# Editing a nanobody against an R3H domain-containing protein

The target was an R3H domain-containing protein from the Parcubacteria group, possibly a single domain of it, and the binder was a 117-residue nanobody. All structures and outcomes here were predicted by computer, and none was tested experimentally.

Target sequence: MIKENKNILENNADKYYDELKSIIKNFLDKLTVEFSDIEISEDKICPIFLIKTTDSGVLIGNSGESLRALNHIIKKIFEKRFSQYDAKNKMQFSLDINGYYESKIETLKNQTRILAERARMFKSDIKMSPMNAYERMIIHAAFANYPEINTESEGEGKMRRIILKYNKNK

Starting nanobody: EVQLVESGGGLVQPGGSLRLSCAASGGSISNGLVGWFRQAPGKEREFVAAIDPSKGSTAYADSVKGRFTISADNSKNTAYLQMNSLKPEDTAVYYCAKADPSGDEDWGQGTLVTVSS

Residues are numbered sequentially along each chain, not by an antibody scheme. The starting design sat against a helical face of the target. The binder's Leu33 in CDR1, Ala50 and Ala59 in CDR2, and framework Phe37 and Phe47 covered the target's Tyr134, Met137, Ile138, His140 and Ala141. CDR3 reached the target's Tyr101, Ala133 and Tyr134, and its Glu105 formed a salt bridge with the target's Arg136. In CDR1, Asn31 rested on the target's Cys46.

Each variant was made from, and compared with, the best design so far, called the parent sequence. All edits were in the binder.

1. N31H changed the CDR1 asparagine resting on the target's Cys46, and G103K changed a CDR3 glycine that grazed the target's Asn132. The variant underperformed in silico and was dropped. His31 kept the same contact. Lys103 hydrogen-bonded to the target's Gln92 but came close to its Lys75, so repulsion between positive charges may have outweighed the new bond.

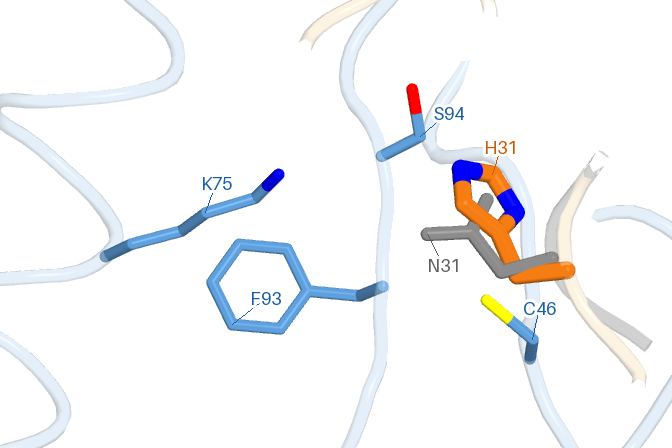
N31H near the target's Cys46 and Ser94, with the old side chain gray, the new one orange and target residues blue. Only one of the repeated predictions is pictured each time, with dashes for its possible hydrogen bonds; the discussion ignores those that don't recur across predictions.

2. S28T replaced a CDR1 serine that brushed the target's Ile45 and Gln92, while S102Q replaced a CDR3 serine lying on the target's Tyr101. This pair outperformed the parent sequence in silico, and both edits were kept. Thr28 packed against Ile45 and Gln92, probably helped by its extra methyl group. Gln102 added packing on the target's Asn71 and a backbone hydrogen bond to its Arg68, which also gained a salt bridge from the binder's Asp104. Either edit could explain the gain.

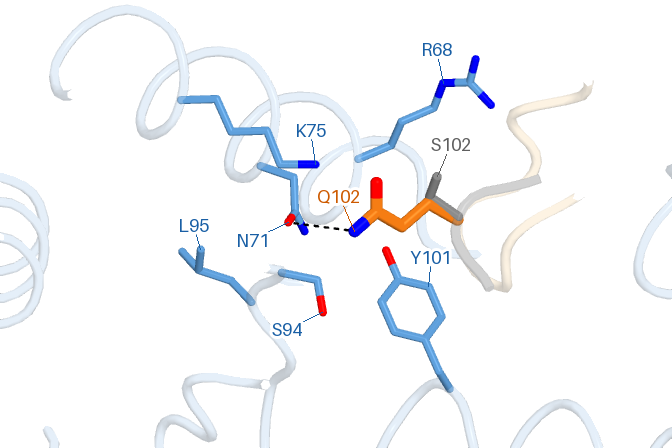
S102Q with the target's Arg68, Asn71, Ser94 and Tyr101.

3. T28A shortened the threonine on the target's Ile45 and Gln92, and E105Y put a ring in place of the CDR3 glutamate against the target's Ala133. In silico, the variant underperformed by a wide margin and was discarded. Its placement on the target was too uncertain to read contacts from. Lost packing at 28 or crowding at 105 might have been responsible.

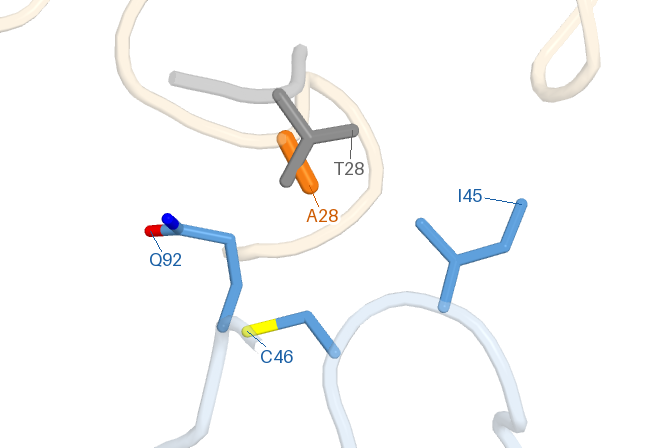
T28A beside the target's Ile45, Cys46 and Gln92.

4. S30L altered a CDR1 serine at the fringe of the target's Ile45, and A97S altered a CDR3 alanine just reaching the target's Met137. The variant performed on a par with the parent sequence, which was retained. Leu30 packed on Ile45, while Ser97 remained marginal. The framework gained hydrophobic contacts but lost salt bridges to the target's Arg160 and Lys170, so gains and losses may have canceled.

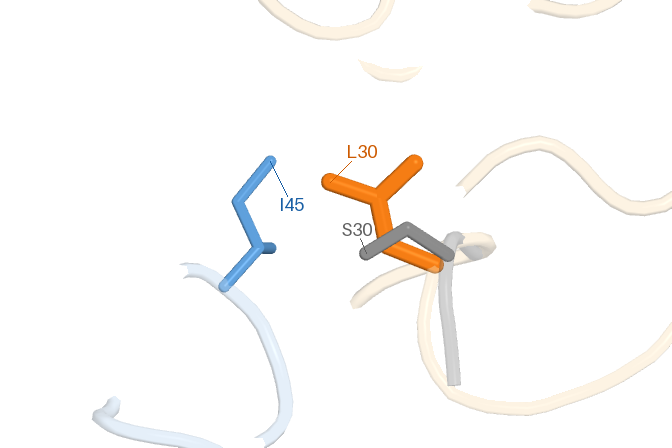
S30L next to the target's Ile45.

5. P101V exchanged the CDR3 proline lying on the target's Tyr101 and Tyr134. Q102Y exchanged the glutamine contacting the target's Arg68, Asn71 and Tyr101. The outcome was essentially unchanged, and neither edit was adopted. Val101 preserved the proline's contacts. Tyr102 packed more widely and hydrogen-bonded to the target's Asn71 and Leu95 backbone, but the framework salt bridge to the target's Arg160 disappeared. A richer set of local contacts did not make a better design.

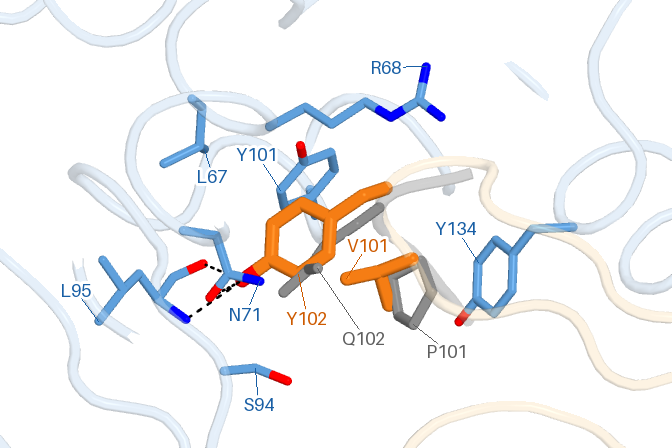
Q102Y and P101V among the target's Arg68, Asn71, Ser94, Tyr101 and Tyr134.

6. I29L changed a CDR1 residue with no persistent target contact, and N31Y enlarged the asparagine on the target's Cys46. The variant outperformed in silico and became the parent sequence. Leu29 still made no steady contact. Tyr31 kept Cys46 and extended to the target's Ser94, on a strand, packing and hydrogen-bonding there. The binder's Gln102 also gained a bond to Ser94. Tyrosine's long reach and polar tip offered the likelier explanation, although the edits came together.

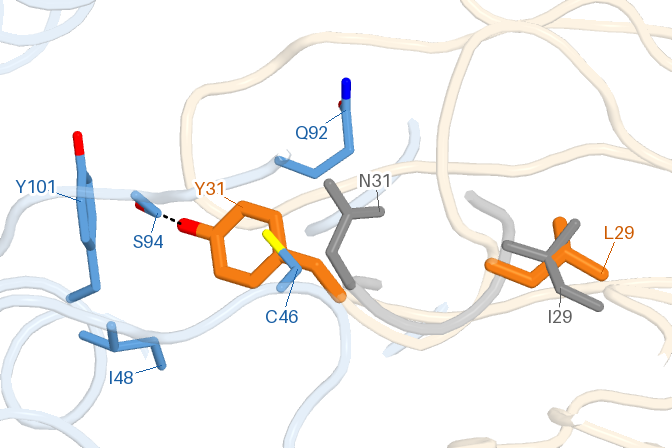
N31Y and I29L, with the target's Cys46, Ile48 and Ser94.

7. G32M added a side chain to a CDR1 glycine that skimmed the target's Tyr134. Q102W replaced the glutamine bonded to the target's Arg68, Asn71 and Ser94. The result underperformed heavily in silico and was set aside. Met32 found no stable partner. Trp102 reached the target's Leu67 but gave up the Asn71 bond, the nanobody shifted, and its Tyr31 lost the bond to Ser94. Added bulk at either site may have displaced the loops.

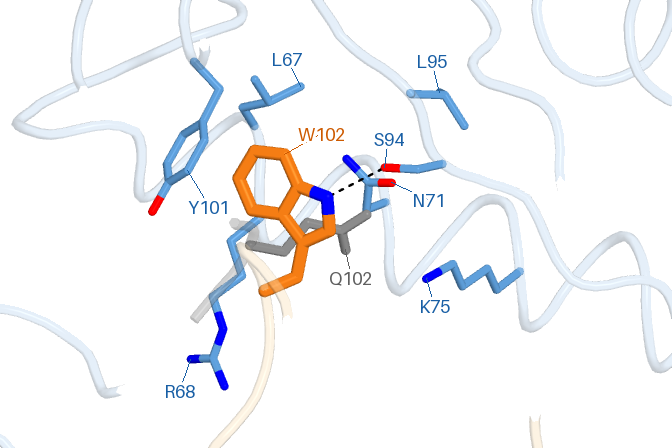
Q102W near the target's Leu67, Arg68, Asn71, Ser94 and Tyr101.

8. D104N neutralized the CDR3 aspartate paired with the target's Arg68, and E105S shortened the glutamate on the target's Ala133. Together they outperformed the parent sequence in silico and were carried forward. Asn104 held Arg68 through a hydrogen bond, Ser105 only grazed Ala133, and the binder's Gln102 lost its backbone bond to Arg68. These contacts did not explain the gain. Removing acidic groups may have lowered the cost of shedding water at the interface.

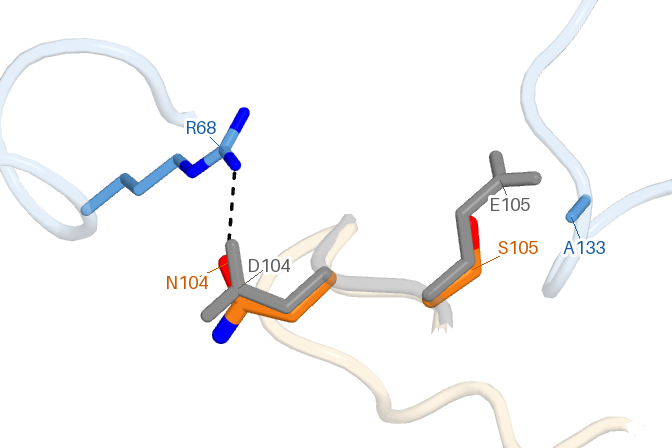
D104N and E105S with the target's Arg68 and Ala133.

9. T28S removed a methyl group from the threonine on the target's Ile45, Cys46 and Gln92. Q102W replaced the glutamine hydrogen-bonded to the target's Asn71 and Ser94. This variant greatly underperformed in silico, leaving the parent sequence in place. Ser28 made only glancing contact. Trp102 bonded to the target's Tyr101 instead of the glutamine's partners, and the binder's Tyr31 again lost its Ser94 bond. That recurrence suggested tryptophan disturbed this polar site, though it was never tested alone.

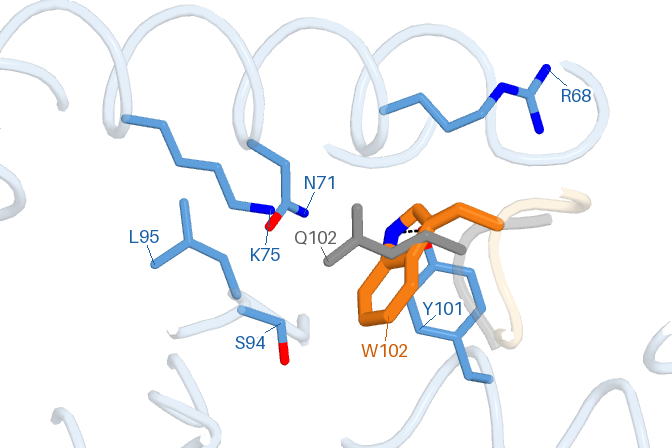
Q102W beside the target's Asn71, Ser94 and Tyr101.

10. Y31T shortened the tyrosine spanning the target's Cys46 and Ser94, while G103L filled out a glycine lightly touching the target's Arg68 and Asn132. The pair underperformed severely in silico and was not kept. No reliable binding arrangement emerged. Threonine was probably too short to reach Ser94, and leucine may have strained a turn that relied on glycine's flexibility.

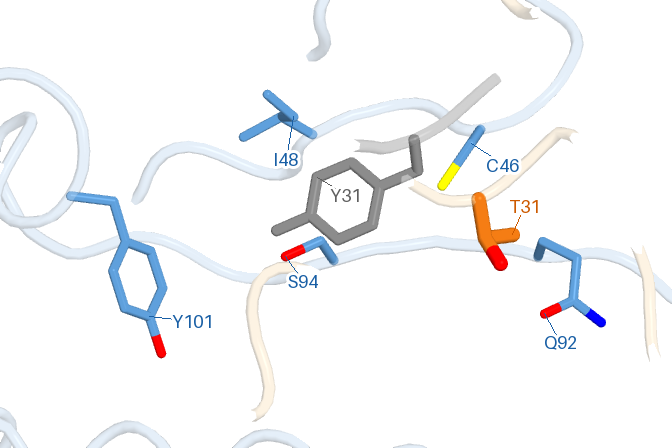
Y31T with the target's Cys46, Ile48 and Ser94.

11. A97G and D100P changed CDR3 residues that made faint contact with the target's Met137 and Tyr134, respectively. In silico the variant fell far below the parent sequence, which stayed. The complex could not be modeled with confidence. Glycine loosens a backbone and proline restricts it, so a distorted CDR3 was a plausible cause.

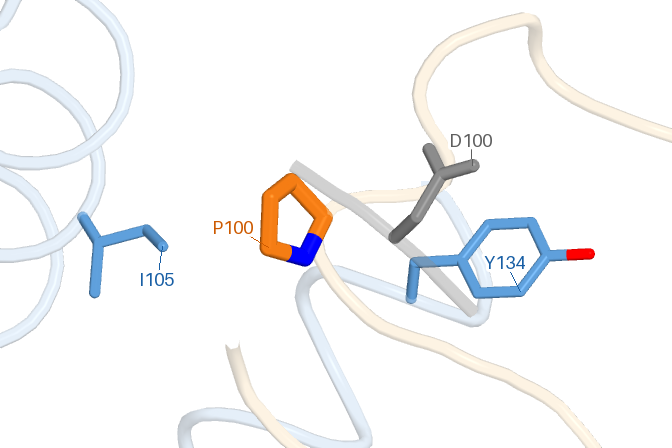
D100P near the target's Ile105 and Tyr134.

12. G27S modified a CDR1 glycine at the edge of the target's Gln92, and A59I enlarged the CDR2 alanine on the target's Ala141. The variant underperformed in silico and was dropped. Neither residue found a new partner. The binder's Glu44 lost its salt bridge to the target's Arg160 and approached the target's Glu152, a like charge. The larger Ile59 may have nudged the framework into this less favorable position.

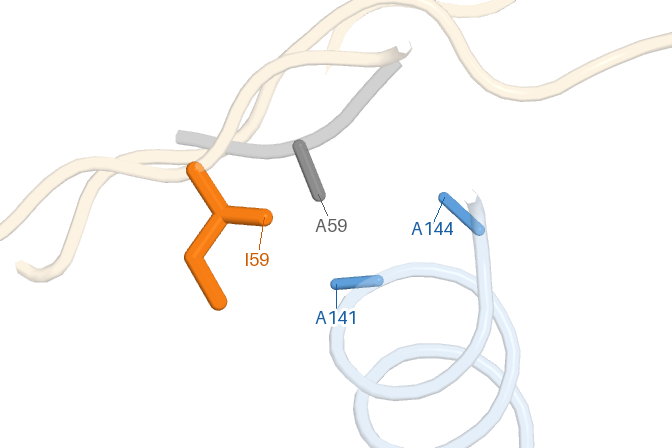
A59I facing the target's Ala141 and Ala144.

13. L29I restored the original isoleucine in CDR1, and D52N neutralized an aspartate in CDR2. Neither old residue had a steady target contact. The variant roughly matched the parent sequence and did not replace it. Both new residues also lacked steady contacts, while the framework traded polar interactions for packing. This supported the inference that Tyr31 had mattered more than Leu29 in variant 6.

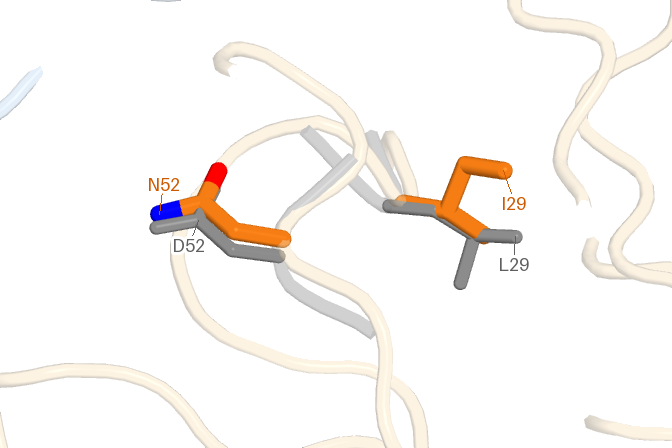
L29I and D52N, with no target residue close enough to be drawn.

14. G32I built out the glycine near the target's Tyr134, and L33F enlarged the leucine on the target's Tyr134, Met137 and Ile138. The combination underperformed sharply in silico and was discarded. Ile32 reached the target's Cys46 and Ile48, and Phe33 its Ala141. However, the nanobody moved, pulling its Thr28 off the target's Ile45 and Gln92, and its Tyr31 off Cys46. The extra bulk apparently pried existing contacts apart.

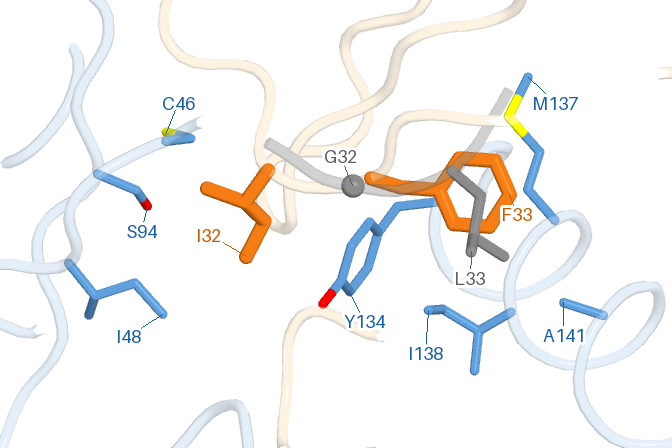
L33F and G32I among the target's Cys46, Ile48, Tyr134, Met137, Ile138 and Ala141.

15. V34F and G35Y introduced rings at CDR1 positions that had only brushed the target's Met137. The variant underperformed in silico by a large amount, so the parent sequence stood. Phe34 had no steady contact, while Tyr35 packed on Met137 and bonded to the backbone of the target's Ile138. The binder shifted and its Leu33 lost Met137, suggesting there was little room for rings here.

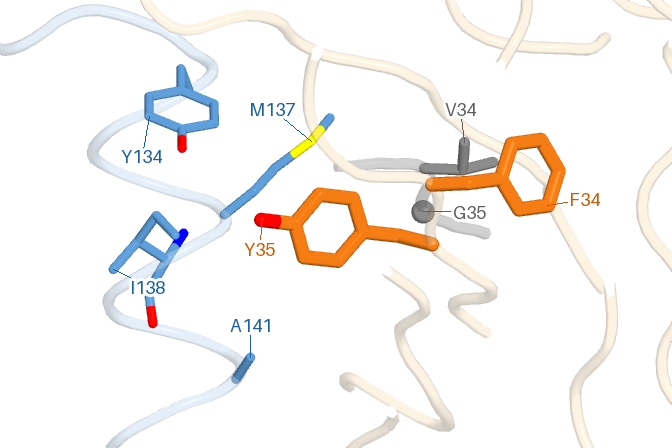
G35Y and V34F with the target's Tyr134, Met137, Ile138 and Ala141.

16. L33V shortened the leucine on the target's Tyr134, Met137 and Ile138, and S105P replaced the serine grazing the target's Ala133. These edits underperformed drastically in silico and were left behind. The prediction gave no dependable position for the nanobody. Valine may have underfilled the hydrophobic patch, or proline may have bent CDR3 unfavorably.

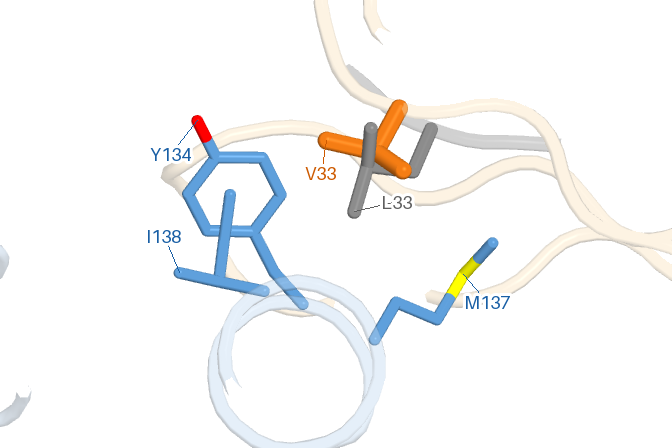
L33V against the target's Tyr134, Met137 and Ile138.

17. Y31L replaced the tyrosine contacting the target's Cys46 and Ser94, and N104S shortened the asparagine bonded to the target's Arg68. The variant strongly underperformed the parent sequence in silico and was not adopted. Leu31 kept Cys46 but lost Ser94, and Ser104 made no steady contact. The missing hydrogen bonds probably contributed, though their separate effects were unresolved.

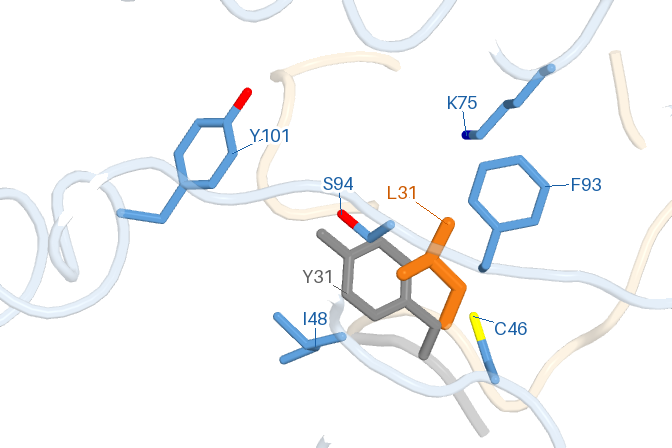
Y31L near the target's Cys46, Ile48 and Ser94.

The best design overall was variant 8, carrying S28T, I29L, N31Y, S102Q, D104N and E105S. It far outperformed the starting design in silico, and its interface was predicted with confidence.

Final nanobody: EVQLVESGGGLVQPGGSLRLSCAASGGTLSYGLVGWFRQAPGKEREFVAAIDPSKGSTAYADSVKGRFTISADNSKNTAYLQMNSLKPEDTAVYYCAKADPQGNSDWGQGTLVTVSS

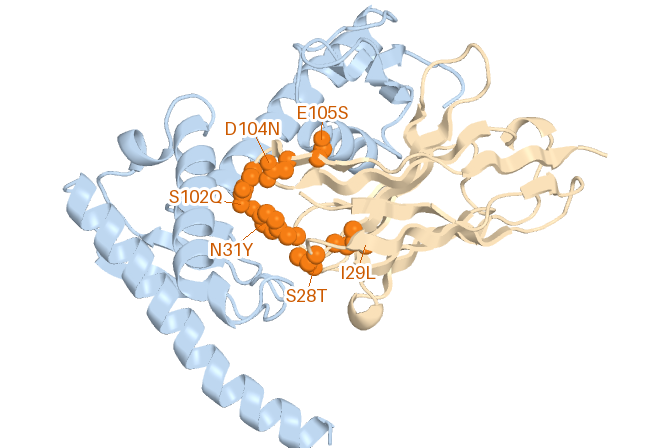
The final complex, with the target pale blue, the binder pale orange and side chains that differ from the start as orange spheres.

Because edits came in pairs, the preferences at individual positions remain inferences. On the target's helical patch around Tyr134, Met137 and Ala141, the predictions favored a close hydrophobic fit from the binder's Leu33, Phe37, Phe47, Ala59 and Ala99, with proline or valine at 101. Framework Glu44 and Asp62 added salt bridges to the target's Arg160 and Lys170, though these could be lost with little overall change.

Beside that patch, the predictions favored side chains that combined packing with neutral polar groups. The binder's Thr28 suited the target's Ile45 and Gln92, Tyr31 spanned its Cys46 and Ser94, Gln102 bonded to its Asn71 and Ser94, and Asn104 met its Arg68. Tyrosine was tolerated at binder position 102, and a small serine suited 105.

The predictions disfavored designs that added bulk at binder positions 32 to 35 or 59, shortened residues 28, 31 or 33, placed tryptophan at 102 or proline at 100 or 105, or replaced Gly103, including with a positive charge near the target's Lys75. Above all, they favored adding contacts without disturbing the pose.